# Mutations at the interface of a minibinder and a DUF302 protein

The binder covered a largely helical surface of a DUF302 domain-containing protein from an Ignavibacteria bacterium, where aromatic and aliphatic side chains lay among glutamines and charged residues. Every structure and binding outcome described here came from computational prediction, not measurement.

Target sequence: MNYTIQLNKKFDEVLKEIEAVTEKYSFRIQHIHNVSDILKEKGFDIDRYAIIEICNPRFAFAVLSKNKNYGSILPCKLLLYEKEGKLFLSAPNPLEVVEKLEMNDIKEITQQVEQIIKDILLELEK

Starting binder, 64 residues: SRAEMERLLKNPEIRREFEEFVRIYRERGGDPSISEETLFLILFVAASAGYPPARIADTLIRNQ

This is the structural model for those sequences.
Amino acid sequence: MNYTIQLNKKFDEVLKEIEAVTEKYSFRIQHIHNVSDILKEKGFDIDRYAIIEICNPRFAFAVLSKNKNYGSILPCKLLLYEKEGKLFLSAPNPLEVVEKLEMNDIKEITQQVEQIIKDILLELEK
Amino acid sequence: SRAEMERLLKNPEIRREFEEFVRIYRERGGDPSISEETLFLILFVAASAGYPPARIADTLIRNQ
């Protein structure tokens, strides 16, 4: 289940703010996938949608030190999208993902990342 | 790695912060089965976001 909030901001306003907010928590944006733009070029029309890949290098190091295949949960992702004239910011619940994949040796580390992601979302809500 | 952890812990400020984190966590009923290396990684990640040891310990305890 995702943590999803509705934002009272414009899509482009959030894109301008998100780098500074994520960097405050030591997450760097690796890439922004403008998925709706890519799909529109292929003839598929959807509401505006971006996937924002964010990386905390210490988390990546910790995860990969436990198991190389845990890289499958990296990078962390934020989902920014419009729906019915409203703007939403959503993130996968990283602890639920880790629990479902039975990655028990990173549960406690992931609990911290879950809190960081929640704080990022709340700061962007303001 | 263990070797990287030990190298970082030679810095007295890092060691003091880690020892404070471990003390708070244990005082609040922390799980003794969590290895020292894992506790260090927890601190290492969470401190990068500016979280103090007490907050890091609270997150762990809340989820026990």

On binder helix 3, Leu41, Ile42, Val45 and Ala49 covered a patch including target Tyr25, Phe59, Phe61, Ile109 and Ile116, while binder Ser48 hydrogen-bonded to target Ser26 and Asn56. The following loop and helix 4 lay along the target stretch from Glu108 to Asp119.

Each step mutated the reference, meaning the best binder so far, and was judged against it.

## Step 1: p.Leu41Phe + p.Phe44Trp

This pair was predicted to be tolerated, scoring about level with the starting design, which remained the reference. On helix 3, Trp44 kept the contacts with target Arg58 and also reached target Phe61. Phe41, however, only grazed target Phe61, Ala62 and Ile109, against which leucine had packed, so gain and loss may have cancelled.

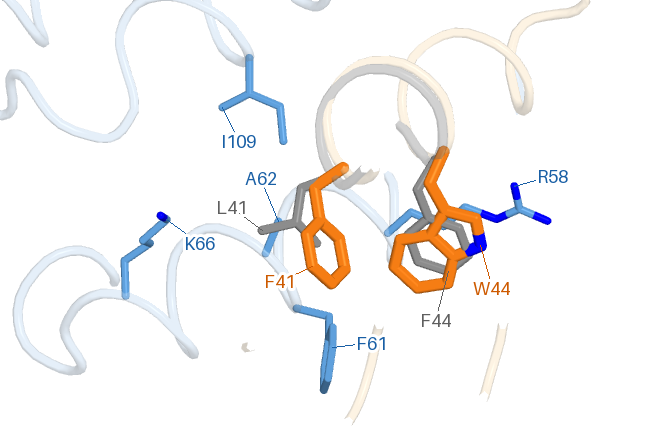
The p.Leu41Phe + p.Phe44Trp mutations, with old side chains gray, new ones orange, and target Arg58, Phe61, Ala62 and Ile109 blue. These views use one predicted model apiece and draw its polar contacts as dashes; the description keeps to bonds found in a majority of the models.

## Step 2: p.Glu4Ala + p.Phe44Trp + p.Tyr51Phe

Predicted binding was stronger, and this variant became the reference. Loop residue Phe51 still lay against target Gln115 and Ile116 but lacked tyrosine's hydrogen bonds to their backbone and to Asp119. The larger ring of Trp44 again reached target Phe61, while position 4 on helix 1 had no steady contact before or after. Added aromatic packing may have helped, though no mutation was isolated.

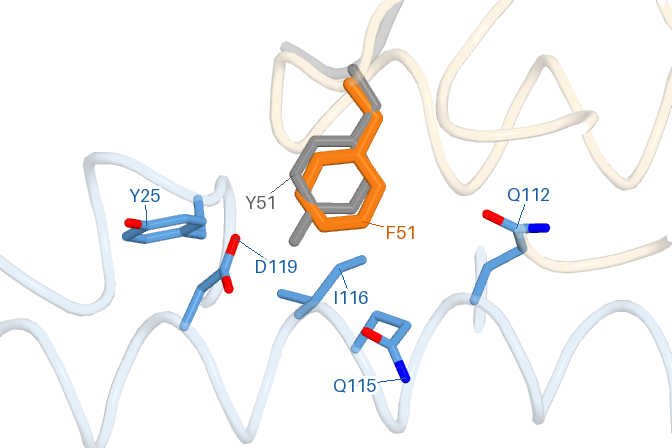
The p.Tyr51Phe mutation beside target Gln115, Ile116 and Asp119.

## Step 3: p.Ala46Leu + p.Ile56Thr + p.Asn63Gln

The variant scored far below the reference. Leu46 reached target Ile116 and Gln63 hydrogen-bonded to target Gln112, but Thr56 on helix 4 lost isoleucine's backbone hydrogen bond and most of its packing with that glutamine. Extra bulk at 46 or less hydrophobic surface at 56 may have unsettled the fit.

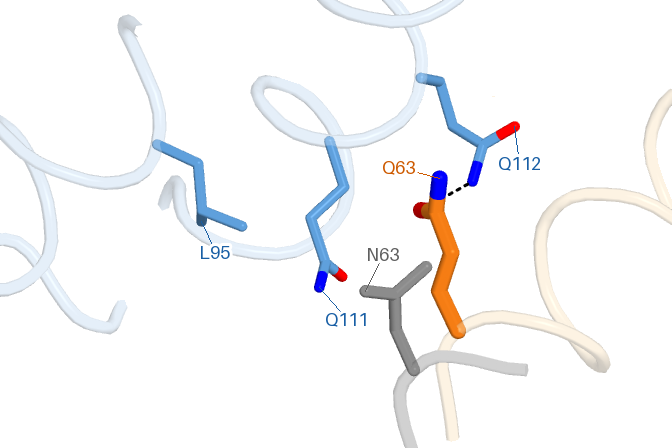
The p.Asn63Gln mutation near target Leu95, Gln111 and Gln112.

## Step 4: p.Thr38Ser + p.Ile56Phe + p.Thr59Asn

These mutations were predicted to be severely damaging, and the binder could not be placed reliably. Thr38 had only brushed target Lys66, whereas Ile56 and Thr59 had both rested on target Gln112. A bulky ring and a polar amide may have suited that face of helix 4 poorly.

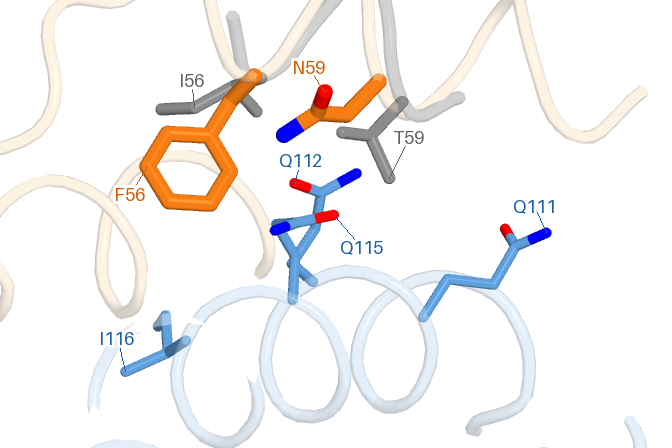
The p.Ile56Phe + p.Thr59Asn mutations with target Gln111, Gln112, Gln115 and Ile116.

## Step 5: p.Ile42Tyr + p.Phe51Leu

The predicted effect was strongly negative, with no dependable bound arrangement. Ile42 had fitted against target Glu108, Ile109 and Gln112, where tyrosine may have been too large. Leucine also removed the binder ring that had covered target Gln115 and Ile116.

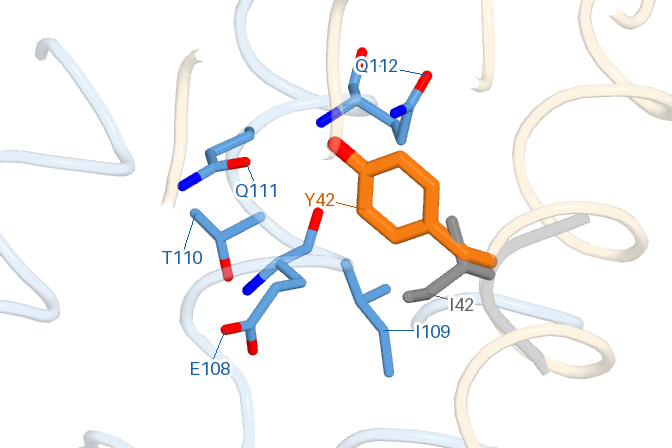
The p.Ile42Tyr mutation, overlaid on the earlier pose, near target Glu108, Ile109 and Gln112.

## Step 6: p.Leu41Phe + p.Leu60Val

This pair was inferior by the score. Phe41 added target Phe61 to leucine's partners, but the shorter Val60 on helix 4 lost target Glu108. Binder Trp44 and Val45 also parted from target Phe61 and Arg58, respectively. These losses perhaps outweighed a new salt bridge from binder Glu37 to target Lys66.

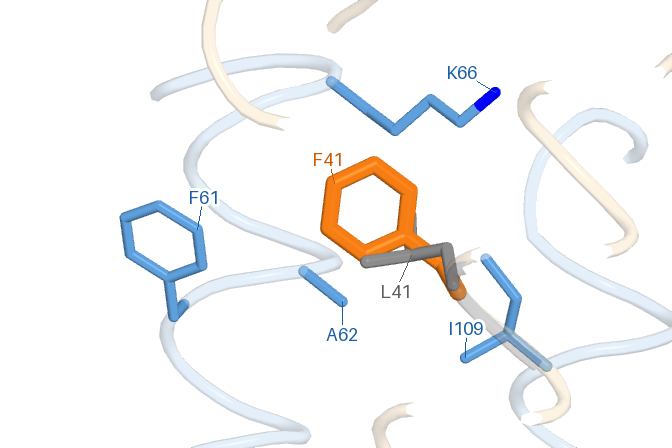
The p.Leu41Phe mutation among target Phe61, Ala62, Lys66 and Ile109.

## Step 7: p.Ile42Gln + p.Ala49Glu

Predicted binding was much weaker, and the binder's placement became uncertain. Ala49 had nestled against target Tyr25 and Ile116, probably a poor setting for a larger, charged side chain. Glutamine also replaced the hydrocarbon that had met target Ile109.

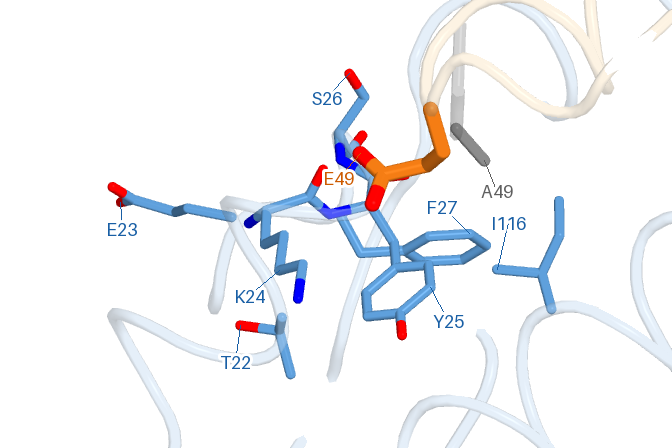
The p.Ala49Glu mutation, superimposed on the earlier pose, with target Tyr25, Ser26 and Ile116.

## Step 8: p.Trp44Leu + p.Val45Phe + p.Ile56Leu

The combination scored far below the reference and gave no credible complex. Trp44 had spanned target Arg58 and Phe61, Val45 had met target Arg58, Phe59 and Ile109, and Ile56 had engaged target Gln112. All the replacements were hydrophobic, suggesting that shape mattered too.

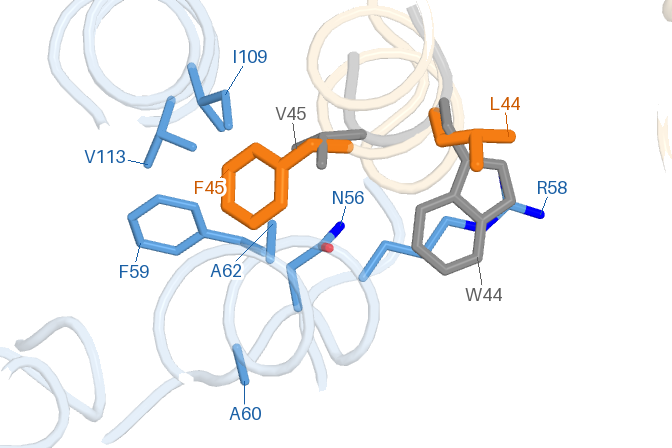
The p.Trp44Leu + p.Val45Phe mutations, laid onto the earlier pose, near target Arg58, Phe59 and Ile109.

## Step 9: p.Leu41Phe + p.Phe51His + p.Ile56Leu

A large negative effect was predicted, and the binder shifted. Phe41 gained target Phe61, but the more polar His51 held no steady contact, and Leu56 only skimmed target Gln112. Binder Val45 also lost target Arg58 and Ile109. Weaker anchoring of the loop and helix 4 may have allowed the movement.

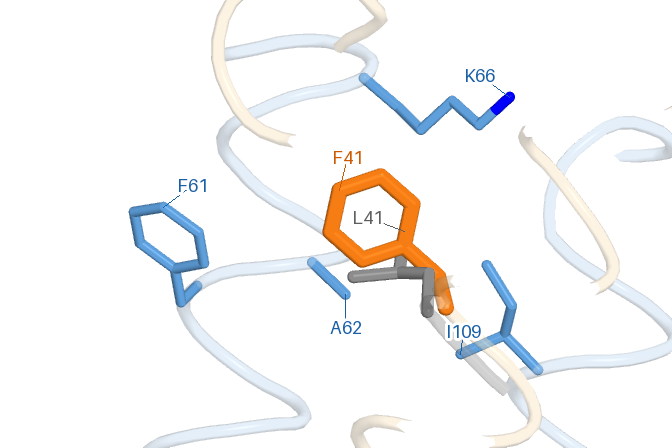
The p.Leu41Phe mutation with target Phe61, Ala62, Lys66 and Ile109.

## Step 10: p.Ala49Tyr + p.Arg62Leu

By the score, this variant was markedly inferior, and its binding mode was unresolved. Binder Arg62 had scarcely reached target Gln115, so crowding by Tyr49, where alanine had met target Tyr25 and Ile116, seemed the likelier cause.

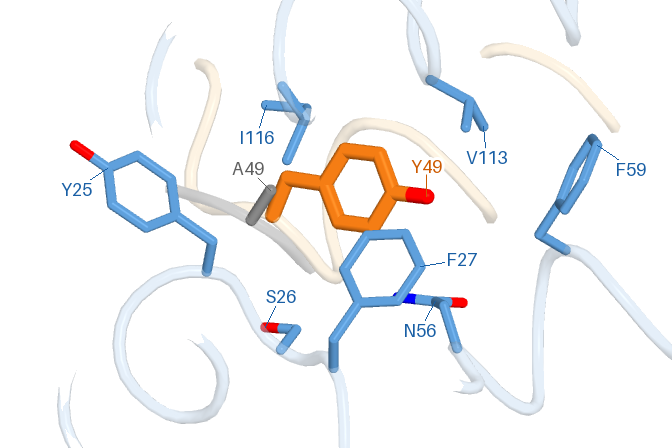
The p.Ala49Tyr mutation near target Tyr25, Phe59 and Ile116.

## Step 11: p.Ala46Ile + p.Ser48Asp

The pair was predicted to be highly damaging, leaving no trustworthy pose. Ala46 had sat against target Gln112, perhaps with little room for isoleucine. Aspartate may have disrupted serine's hydrogen bonds to target Ser26 and Asn56, despite the positive charge of target Arg58 nearby.

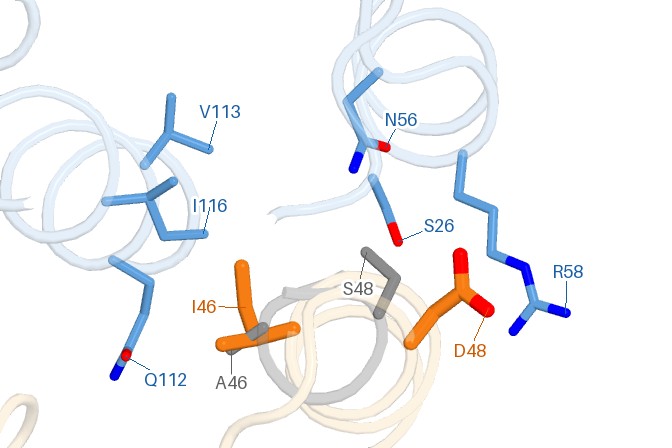
The p.Ala46Ile + p.Ser48Asp mutations with target Ser26, Asn56, Arg58 and Gln112.

## Step 12: p.Ala57Val + p.Asn63His

This variant scored above the reference and replaced it. On helix 4, His63 lay against target Gln111 as asparagine had, and position 57 still made no steady target contact. Binder Thr38 regained a hydrogen bond to target Lys66, but contacts at the mutated sites did not explain the gain.

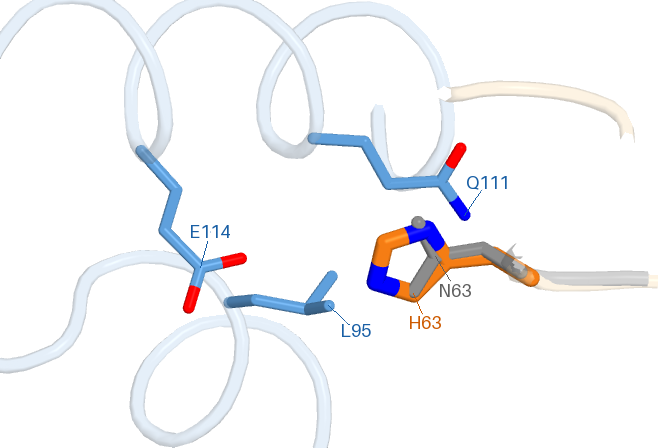
The p.Asn63His mutation beside target Leu95, Gln111 and Glu114.

## Step 13: p.Ser48Ala + p.Arg55Thr

Much weaker binding was predicted, without a reliable placement. Alanine lacked the hydroxyl that had bonded to target Asn56, and threonine could not replace arginine's salt bridge from helix 4 to target Asp119. Either loss could have been responsible.

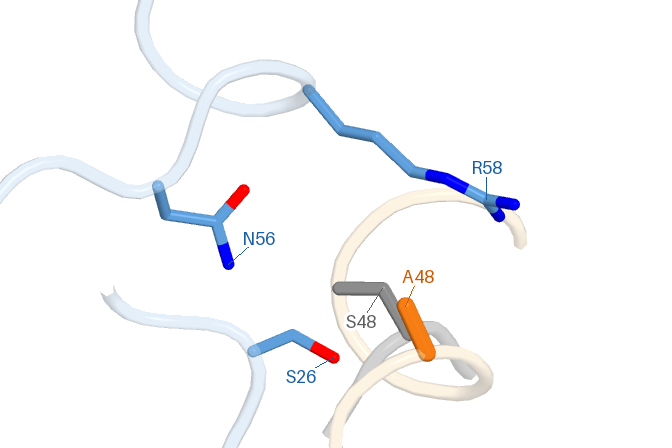
The p.Ser48Ala mutation with target Ser26, Asn56 and Arg58.

## Step 14: p.Leu41Phe + p.Ile42Thr

Together these mutations were predicted to be advantageous, and both were carried forward. Each position lost target Ile109, with Phe41 keeping only target Ala62 and Thr42 only target Gln112. Elsewhere, binder Ala4 met target Phe61, Glu37 formed a salt bridge with target Lys66, and Thr38 moved from that lysine to target Glu108. The same additions had appeared in step 6, so they were not sufficient alone. The smaller threonine may have helped accommodate the neighbouring ring.

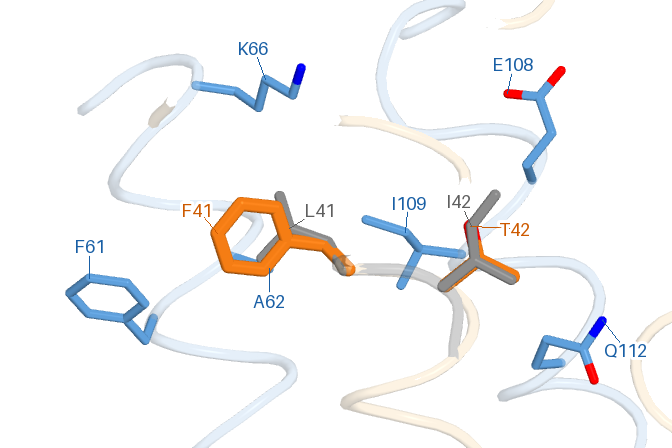
The p.Leu41Phe + p.Ile42Thr mutations among target Ala62, Lys66, Ile109 and Gln112.

## Step 15: p.Ser48Lys + p.Arg55Lys

The predicted effect was sharply negative, and no convincing complex emerged. Lys48 would have put a long, positive side chain in serine's place beside target Arg58. Lys55 kept the charge that had paired with target Asp119, though perhaps not the geometry.

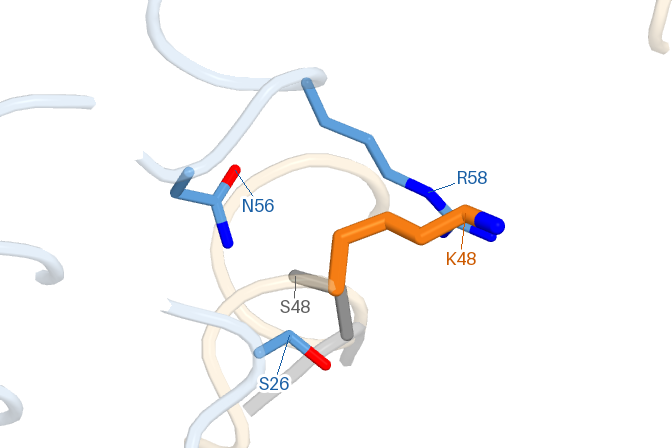
The p.Ser48Lys mutation, overlaid on the earlier pose, near target Ser26, Asn56 and Arg58.

## Step 16: p.Trp44Glu + p.Val45Met + p.Ser48Glu

This set scored far below the reference and could not be positioned with confidence. All three original residues had lain against target Arg58. Complementary charge apparently could not make up for losing the aromatic ring, compact valine and serine hydroxyl.

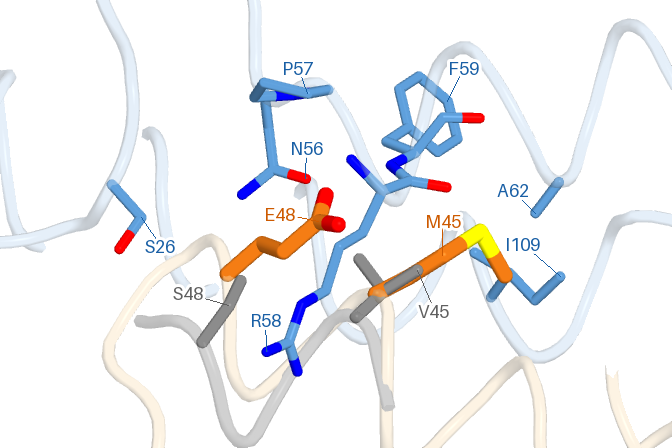
The p.Val45Met + p.Ser48Glu mutations, laid onto the earlier pose, with target Asn56, Arg58, Phe59 and Ile109.

## The final design and the target's preferences

The best design came from step 14 and carried p.Glu4Ala + p.Leu41Phe + p.Ile42Thr + p.Phe44Trp + p.Tyr51Phe + p.Ala57Val + p.Asn63His. Its predicted binding was far stronger than that of the starting design, with a confidently modelled interface.

Final sequence: SRAAMERLLKNPEIRREFEEFVRIYRERGGDPSISEETLFFTLWVAASAGFPPARIVDTLIRHQ

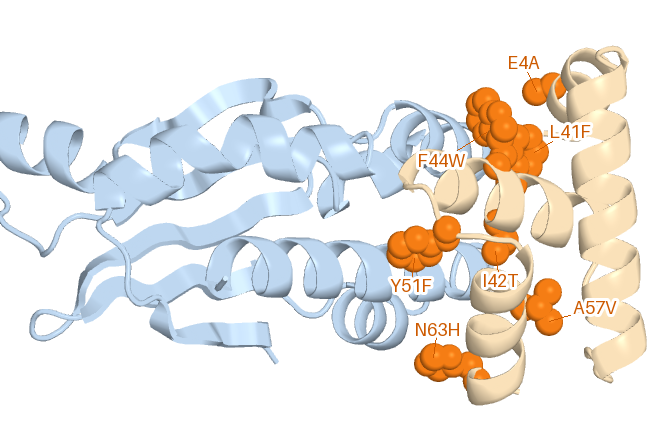
The final complex, with the target pale blue, the binder pale orange and side chains differing from the start as orange spheres.

Because mutations came in groups, preferences at single positions remained inferences. The predictions favored a compact centre on binder helix 3: Val45 against target Phe59 and Ile109, alanines at 46 and 49, and Ser48 bonding to target Ser26 and Asn56. Aromatic residues flanked it, with Trp44 on target Arg58 and Phe61, and Phe51 on target Tyr25, Gln115 and Ile116. Phe41 was part of a gain only alongside Thr42.

On helix 4, the predictions favored keeping branched Ile56 against target Gln112 and Arg55 paired with target Asp119. They disfavored every combination that enlarged binder positions 45, 46 or 49, replaced Ser48, Arg55 or Ile56, put tyrosine or glutamine at 42, or put leucine or histidine at 51.